Side chains at the interface of a minibinder and a crystallin domain protein

The starting design is a 68-residue minibinder that lays two helices across the strands and loops of its target, a vertebrate beta/gamma crystallin 'Greek key' domain-containing protein. Every structure and binding outcome here is a prediction, with no experimental measurement behind it.

The target sequence: MIIFYEDRNFQGHHYECSSECPDLTSNFRRCNSIRVDSGNWILYEHPNYRGYQYYLGKGEYPDFQQWMGFNDSIRSCRISPQHHGSFGVKMYEREDFRGQMMEFTEDCPNVYDRFRYRDINSCHVLDGYWMFYEEPNYRGRQYYLRPGEYRRYTDWGASSPKIGSFRRLHHY

The starting binder: MSRLEQIRGNIAGTLEMIHQVKRERNAARRAGASRGEVRALEREIGALERFLDRLWAAEDAQEARDRQ

Folding the sequences together gives this model.
Amino acid sequence: MIIFYEDRNFQGHHYECSSECPDLTSNFRRCNSIRVDSGNWILYEHPNYRGYQYYLGKGEYPDFQQWMGFNDSIRSCRISPQHHGSFGVKMYEREDFRGQMMEFTEDCPNVYDRFRYRDINSCHVLDGYWMFYEEPNYRGRQYYLRPGEYRRYTDWGASSPKIGSFRRLHHY
Amino acid sequence: MSRLEQIRGNIAGTLEMIHQVKRERNAARRAGASRGEVRALEREIGALERFLDRLWAAEDAQEARDRQ
Repeated sequence: MIIFYEDRNFQGHHYECSSECPDLTSNFRRCNSIRVDSGNWILYEHPNYRGYQYYLGKGEYPDFQQWMGFNDSIRSCRISPQHHGSFGVKMYEREDFRGQMMEFTEDCPNVYDRFRYRDINSCHVLDGYWMFYEEPNYRGRQYYLRPGEYRRYTDWGASSPKIGSFRRLHHY
Repeated sequence: MSRLEQIRGNIAGTLEMIHQVKRERNAARRAGASRGEVRALEREIGALERFLDRLWAAEDAQEARDRQ
């Protein structure tokens, strides 16, 4: 459950929410403090899960700087699920799942130690959610991958096939 | 949820939103959308990228605090 307050330090009009809401516009005019009693929440600046987004776990947020906000606008929210299942990803040297392949079920801080080629041109995320990084040790540009098939690196939003590390996301 | 996990979740969600808005901008261009519509999507991408910069700085700062 999450409680939105119009004013700082948990003052003013408030609204309680226990499920996702695609449009909070009719419930309050502004949001300047928040209590999260349970669950992990994703809050959005605009309706329909658009604009800046903020992950909030259980706790108290007495002003919008506490969730790294730029302003007092929160207009949609949802509960962030936690992934409890297995993790699996297959990494391929060439497009369309061709060439050398390595399969991973754990974090990889340095792909170059495991994969002789520096390029990953396709992958199949079998289970779980993953963050890919262009450089070793979780540095450089980041790409968020859900389960599915990625026949070329542009399918995960990259402009280059270089992936140096990747890790599991237990909260997605 | 730790503070660092919270920041990293924000990074992941922001990256996904950037990717989605870029797909929308590219689709709008292919469909012949007006210059104003395309520019609005580009402004959204820029704002999200600037927010991502703040999140990266916050992640670095939090990692340093957690080492102490």

The binder's first helix hydrogen-bonds to the target backbone at Tyr55 and Gln66 and rests against target Met131 and Tyr144. Its second helix covers target Tyr52, Tyr54, Met68 and Phe70. Each round makes substitutions in the best design so far, called the reference, and is judged against it.

Is the M1G version a better binder than the starting design? No, it is predicted to be poorer. Binder Met1 sits in a loop against target His171, and with glycine there the model finds no reliable pose. Losing the side chain may remove a small anchor.

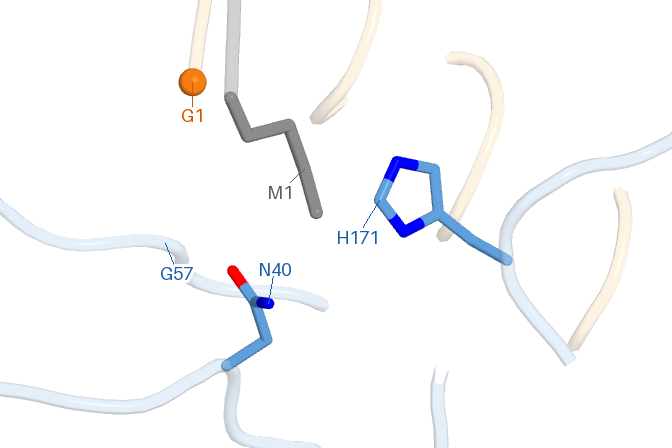
M1G near target Asn40, Gly57 and His171, with the old side chain in gray, the new residue in orange and target residues in blue. The close-ups each come from a single predicted structure, whose polar contacts are dashed; some don't hold up in repeat predictions, and the text doesn't count them.

Should N10W+H19M be a priority to make? No, predicted binding falls. On the first helix, Asn10 hydrogen-bonds to the backbone of target Tyr55, while His19 only grazes target Asp155. The variant cannot be placed with confidence. Tryptophan may be too bulky so near the target backbone, though either substitution could be responsible.

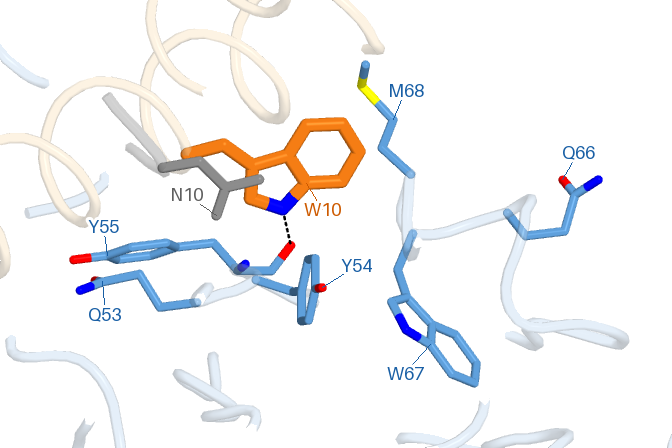
N10W beside target Tyr54, Tyr55 and Trp67.

Does L15I+E44R compromise recognition of the target? Yes, modelled recognition suffers. Binder Leu15 lies against target Met131 and Gln142, and Glu44, on the second helix, forms a salt bridge with target Arg50. The variant has no dependable pose. Charge repulsion from the new arginine is a plausible cause, as is isoleucine's different branching.

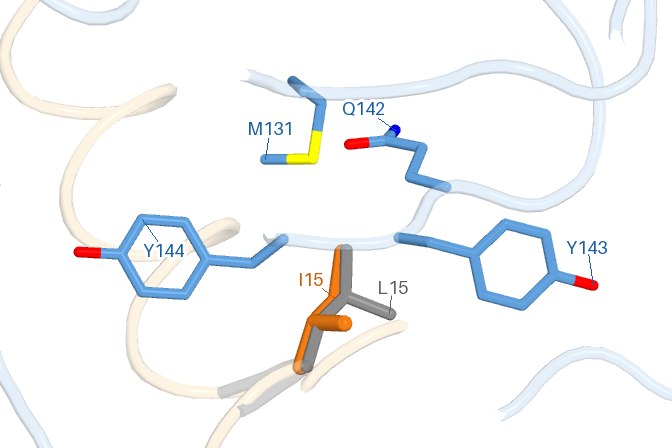
L15I, overlaid on the reference pose, near target Met131, Gln142 and Tyr144.

Would ordering A12I give us a better binder? Yes, by prediction. Binder Ala12 touches target Tyr144, and isoleucine keeps that contact while reaching target Leu169, apparently filling spare hydrophobic space beside the first helix. Binder Glu16 also gains a hydrogen bond to target Tyr144, although Arg8 and Asn10 of the binder lose some packing. A12I joins the reference.

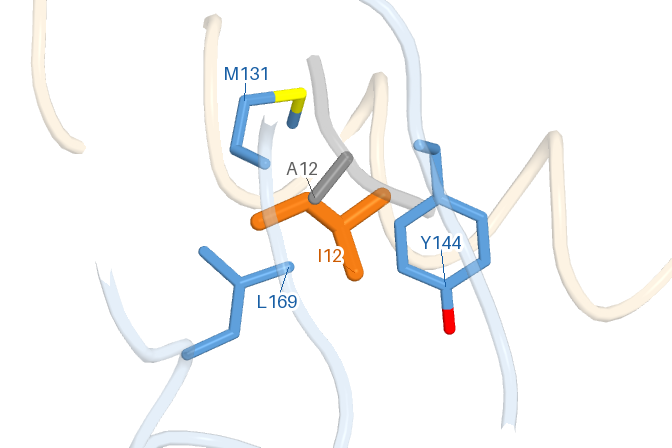
A12I among target Met131, Tyr144 and Leu169.

Would one expect M1Y+Q6L to bind less well than the reference? Yes, its predicted binding is far weaker. Binder Met1 now lies along target Tyr55, Leu56 and Gly57, while Gln6, on the first helix, only brushes the surface nearby. No convincing pose emerges for the pair. A rigid ring may fit poorly where flexible methionine sits.

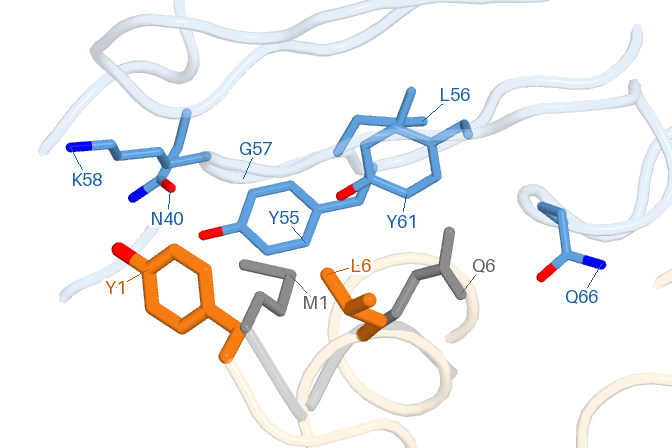
M1Y+Q6L, overlaid on the reference pose, near target Tyr55, Leu56, Gly57 and Tyr61.

Is the E16Q+M17K version the better binder? No, it is predicted to be much poorer. Binder Glu16 bonds to target Tyr144 and Arg146, and its neighbor Met17 touches target Tyr44. The variant's placement is uncertain. Lysine would bring positive charge near target Arg50 and glutamine would give up a salt bridge, but this round cannot separate those effects.

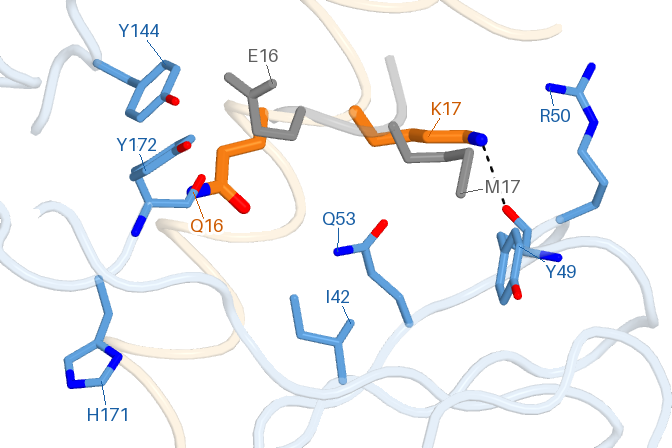
E16Q+M17K with target Arg50, Gln53, Tyr144 and Tyr172.

Should we prioritize R8F+A47R? Yes, predicted binding rises sharply. Binder Arg8 sits near the like charge of target Arg167, whereas phenylalanine is neutral and rests on target Leu169 and His171. On the second helix, Ala47 hardly reaches target Tyr52, but arginine lies against it, hydrogen-bonds to it and forms a salt bridge with target Glu45. Either substitution could contribute to the gain, which comes even though binder Glu44 loses its own salt bridge, and both are carried forward.

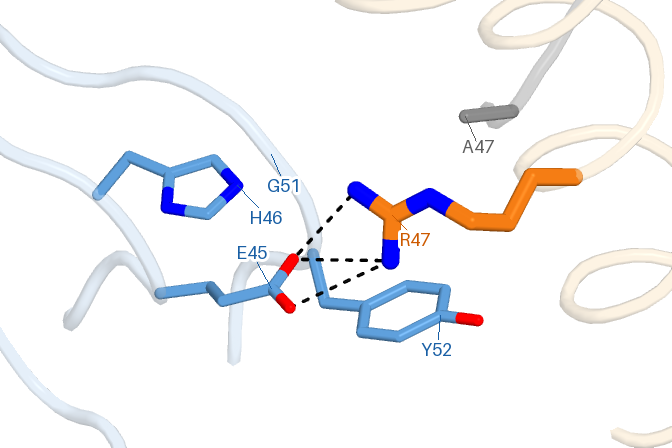
A47R with target Glu45, His46, Gly51 and Tyr52.

Does L15M+W56F compromise recognition? No, computed recognition is about the same. Binder position 15 touches target Tyr144 with either side chain, while position 56, on the second helix, trades target Met131 and Gln142 for that same tyrosine. This looks like an even exchange of hydrophobic contacts, and the reference stays.

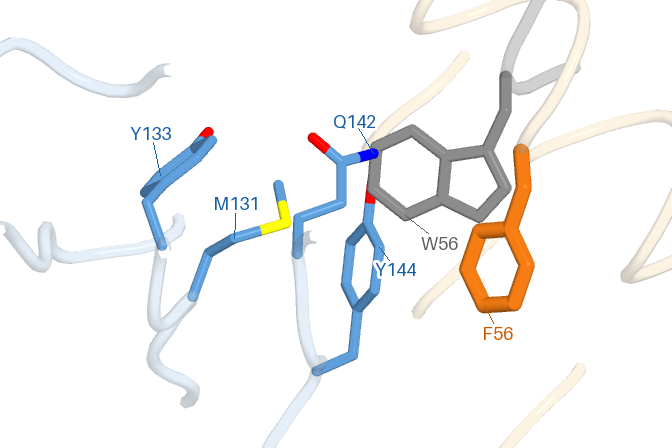
W56F near target Met131, Tyr133, Gln142 and Tyr144.

Would ordering I7L+L55V improve on the reference? No, it gives a worse predicted binder. These positions, one on each helix, touch target Met68 both before and after. Binder Arg3 loses its contacts with target Gln66 and Met68, but other contacts appear, so the interface offers no clear explanation.

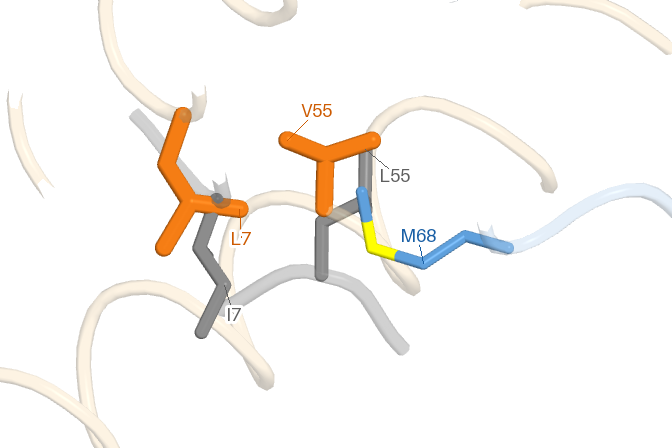
I7L+L55V around target Met68.

Is N10T+E16Q expected to bind less well than the reference? No, it is predicted to bind better. Binder Thr10 keeps the hydrogen bond to the backbone of target Tyr55 and drops the one to Trp67. Binder Gln16 gives up the salt bridge with target Arg146, but packs against target Tyr144 as well as bonding to it, and adds a hydrogen bond to the backbone of target Tyr172. The pair enters the reference, and M17K becomes the likelier cause of the earlier E16Q+M17K loss.

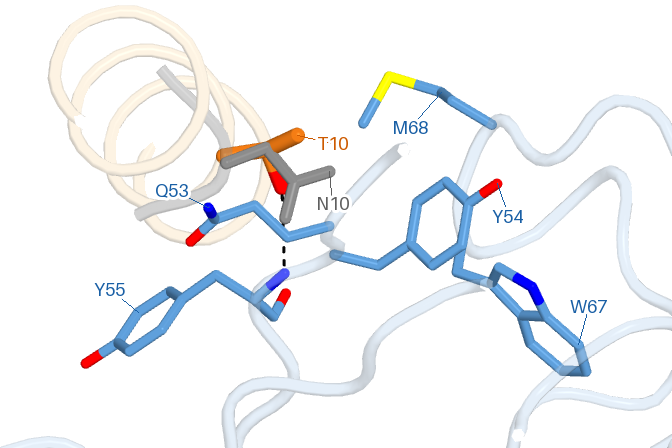
N10T beside target Tyr54, Tyr55 and Trp67.

Is R3L+L15Y a better binder than this new reference? No, it is modelled as poorer. Leucine cannot make binder Arg3's hydrogen bond to the backbone of target Gln66 and finds no lasting contact. Binder Tyr15 reaches target Tyr143 and the backbone of Tyr144 but leaves Met131. The gains seem too small to cover the losses.

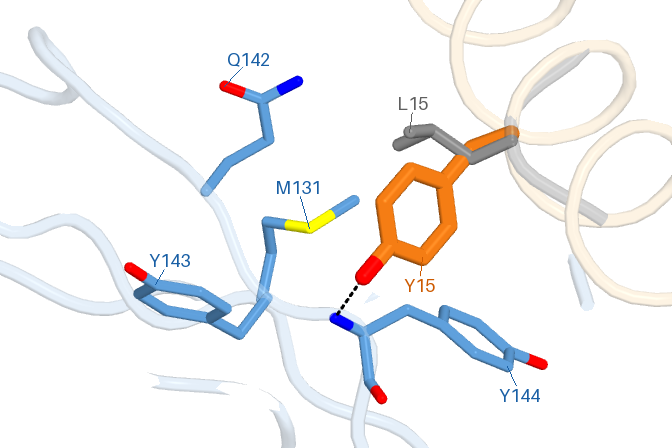
L15Y with target Met131, Gln142, Tyr143 and Tyr144.

Does Q6F+R47A deserve priority? No, predicted binding falls steeply. Binder Gln6 now hydrogen-bonds to the backbone of target Gln66, and binder Arg47 holds target Glu45 and Tyr52. Neither replacement can make those polar contacts, and the model settles on no trustworthy pose.

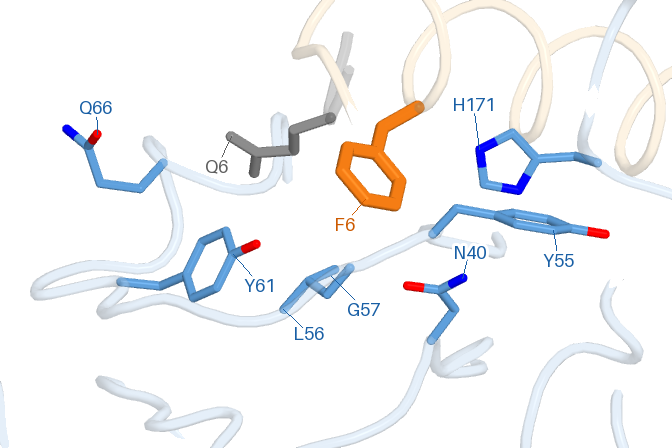
Q6F near target Tyr55, Leu56, Tyr61 and Gln66.

Does R54G compromise recognition? Yes, according to the prediction. Arg54, on the binder's second helix, leans on target Phe70, while glycine keeps no stable contact. Some first-helix packing also disappears, perhaps because glycine, a poor helix former, loosens the fold.

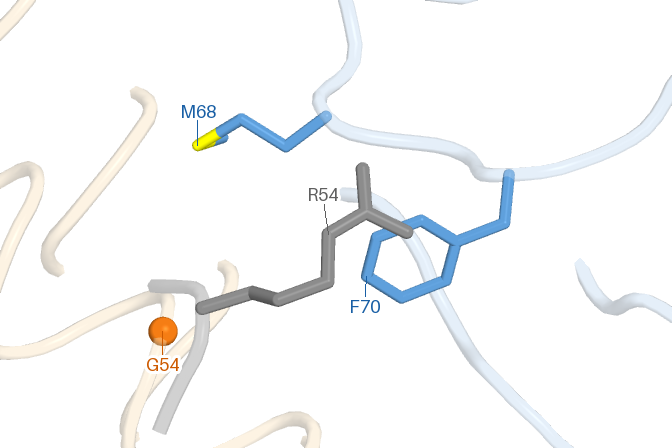
R54G beside target Met68 and Phe70.

Would ordering F51L give us a better binder? No, a far worse one is predicted. Binder Phe51 nestles among target Tyr52, Tyr54 and Phe70, and leucine no longer reaches Tyr54. This aromatic cluster seems to need a broad ring, with hydrophobicity alone falling short.

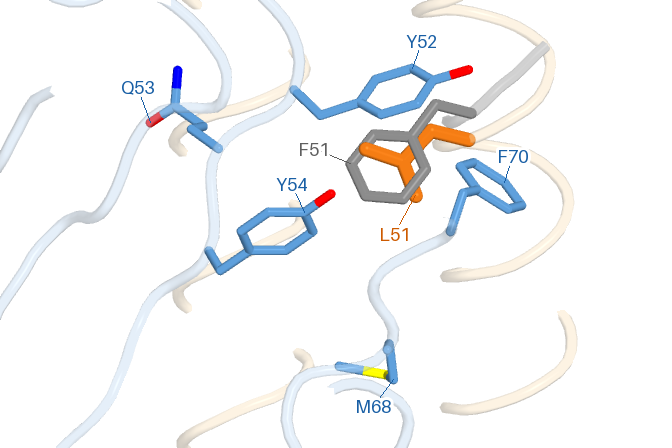
F51L among target Tyr52, Tyr54 and Phe70.

Would one expect Q16E to bind less well? Yes, its predicted binding is weaker. Restoring the binder's glutamate keeps the hydrogen bond to target Tyr144 but loses the packing there and the bond to the backbone of target Tyr172. This isolates a benefit of glutamine, possibly because its amide can donate hydrogen bonds as well as accept them.

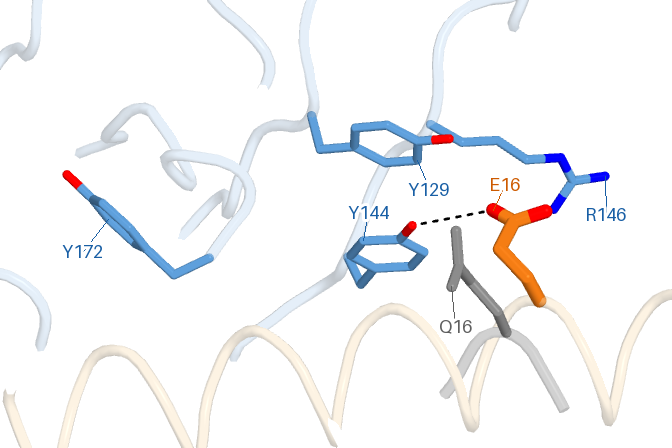
Q16E with target Tyr129, Tyr144, Arg146 and Tyr172.

Is the I11A+L55F version better than the reference? No, its computed binding is much poorer. Binder Ile11 only skims target Gln142, while binder Leu55 rests on target Met68. The variant has no reliable placement. Phenylalanine may crowd that methionine, or alanine may weaken packing between the helices.

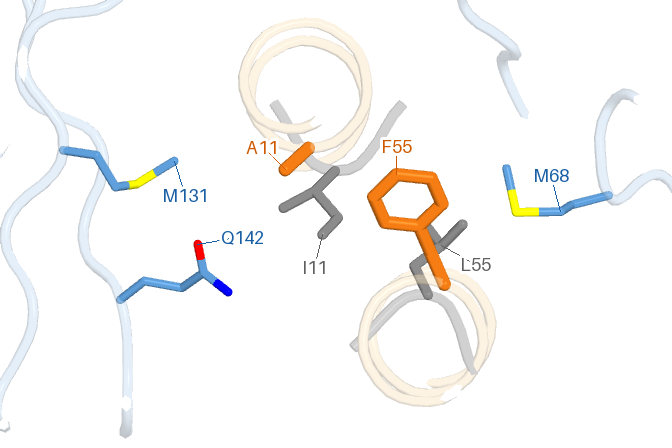
I11A+L55F, overlaid on the reference pose, near target Met68, Met131 and Gln142.

Should we prioritize Q6L+R47A? There is no particular reason to, as predicted binding is about unchanged and the reference stays. Binder Leu6 trades a hydrogen bond for contact with target Tyr61. Binder Ala47 loses arginine's grip, while Glu44 regains its salt bridge to target Arg50. This variant differs from Q6F+R47A only at position 6, so phenylalanine accounts for the gap, probably through its bulk. It also casts suspicion on M1Y in M1Y+Q6L.

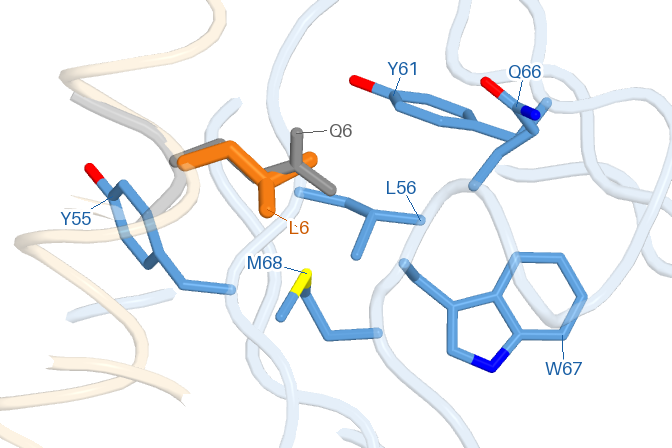
Q6L near target Tyr55, Leu56, Tyr61 and Gln66.

Does T10D compromise recognition? Yes, modelled recognition is severely compromised. Binder Thr10 hydrogen-bonds to the backbone of target Tyr55, and with aspartate no credible pose remains. Neutral asparagine and threonine both fit here, so the likely cost is burying a charge against the target strand.

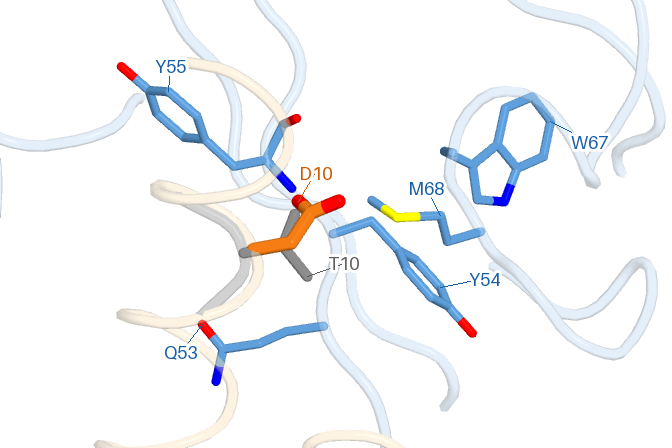
T10D, overlaid on the reference pose, beside target Tyr54, Tyr55 and Trp67.

Would ordering F8R+M17Q give us a better binder? No, the prediction is for a far worse one. Binder Phe8 lies against target Met131, Arg167 and Leu169, and binder Met17 against target Arg50. The variant cannot be positioned reliably. Arginine would restore a like-charge pairing and glutamine would make a packing residue polar, and either could contribute.

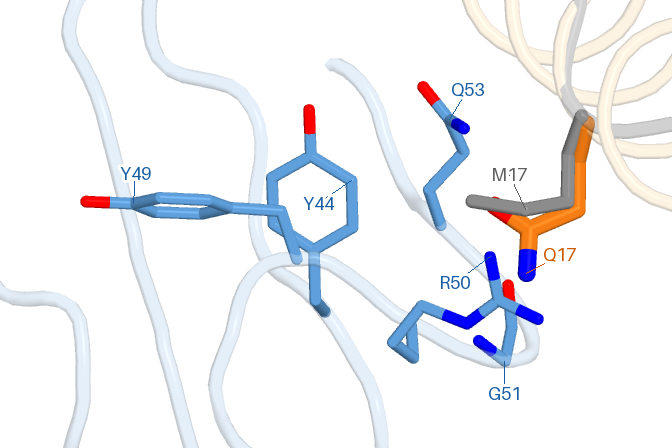
M17Q, overlaid on the reference pose, near target Tyr44, Arg50 and Gln53.

The best design overall carries R8F+N10T+A12I+E16Q+A47R. It has a confidently modelled interface and is predicted to bind far better than the start.

Its sequence: MSRLEQIFGTIIGTLQMIHQVKRERNAARRAGASRGEVRALEREIGRLERFLDRLWAAEDAQEARDRQ

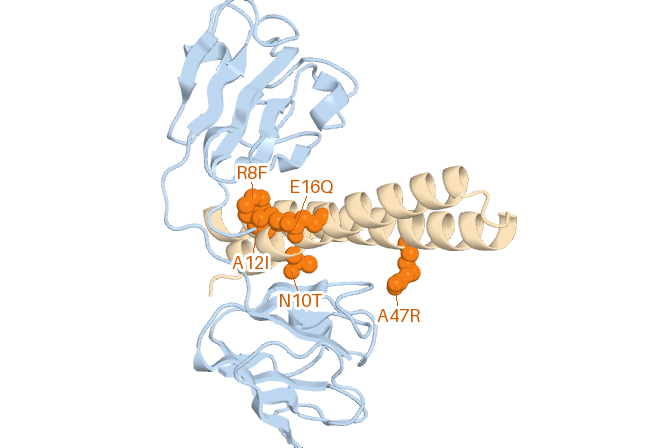
The whole final complex, with the target in pale blue, the binder in pale orange and side chains that differ from the start as orange spheres.

Against this target, the predictions favor a first helix with substantial hydrophobic side chains, Phe8 and Ile12, facing the target patch of Met131, Tyr144 and Leu169. They prefer neutral hydrogen-bonding residues at binder positions 10 and 16, and methionine at position 1. On the second helix, they favor aromatic Phe51 in the target's Tyr52, Tyr54 and Phe70 cluster, with binder Arg54 alongside. Single substitutions support binder Ile12, Gln16 and Phe51, whereas Phe8, Thr10 and Arg47 arrive in pairs, and Arg47 is dispensable when Leu6 is present.

The predictions argue against glycine at binder positions 1 and 54, phenylalanine at 6, negative charge at 10 and 16, and leucine at 51. Less certainly, they also discourage positive charge directly facing target Arg50 or Arg167.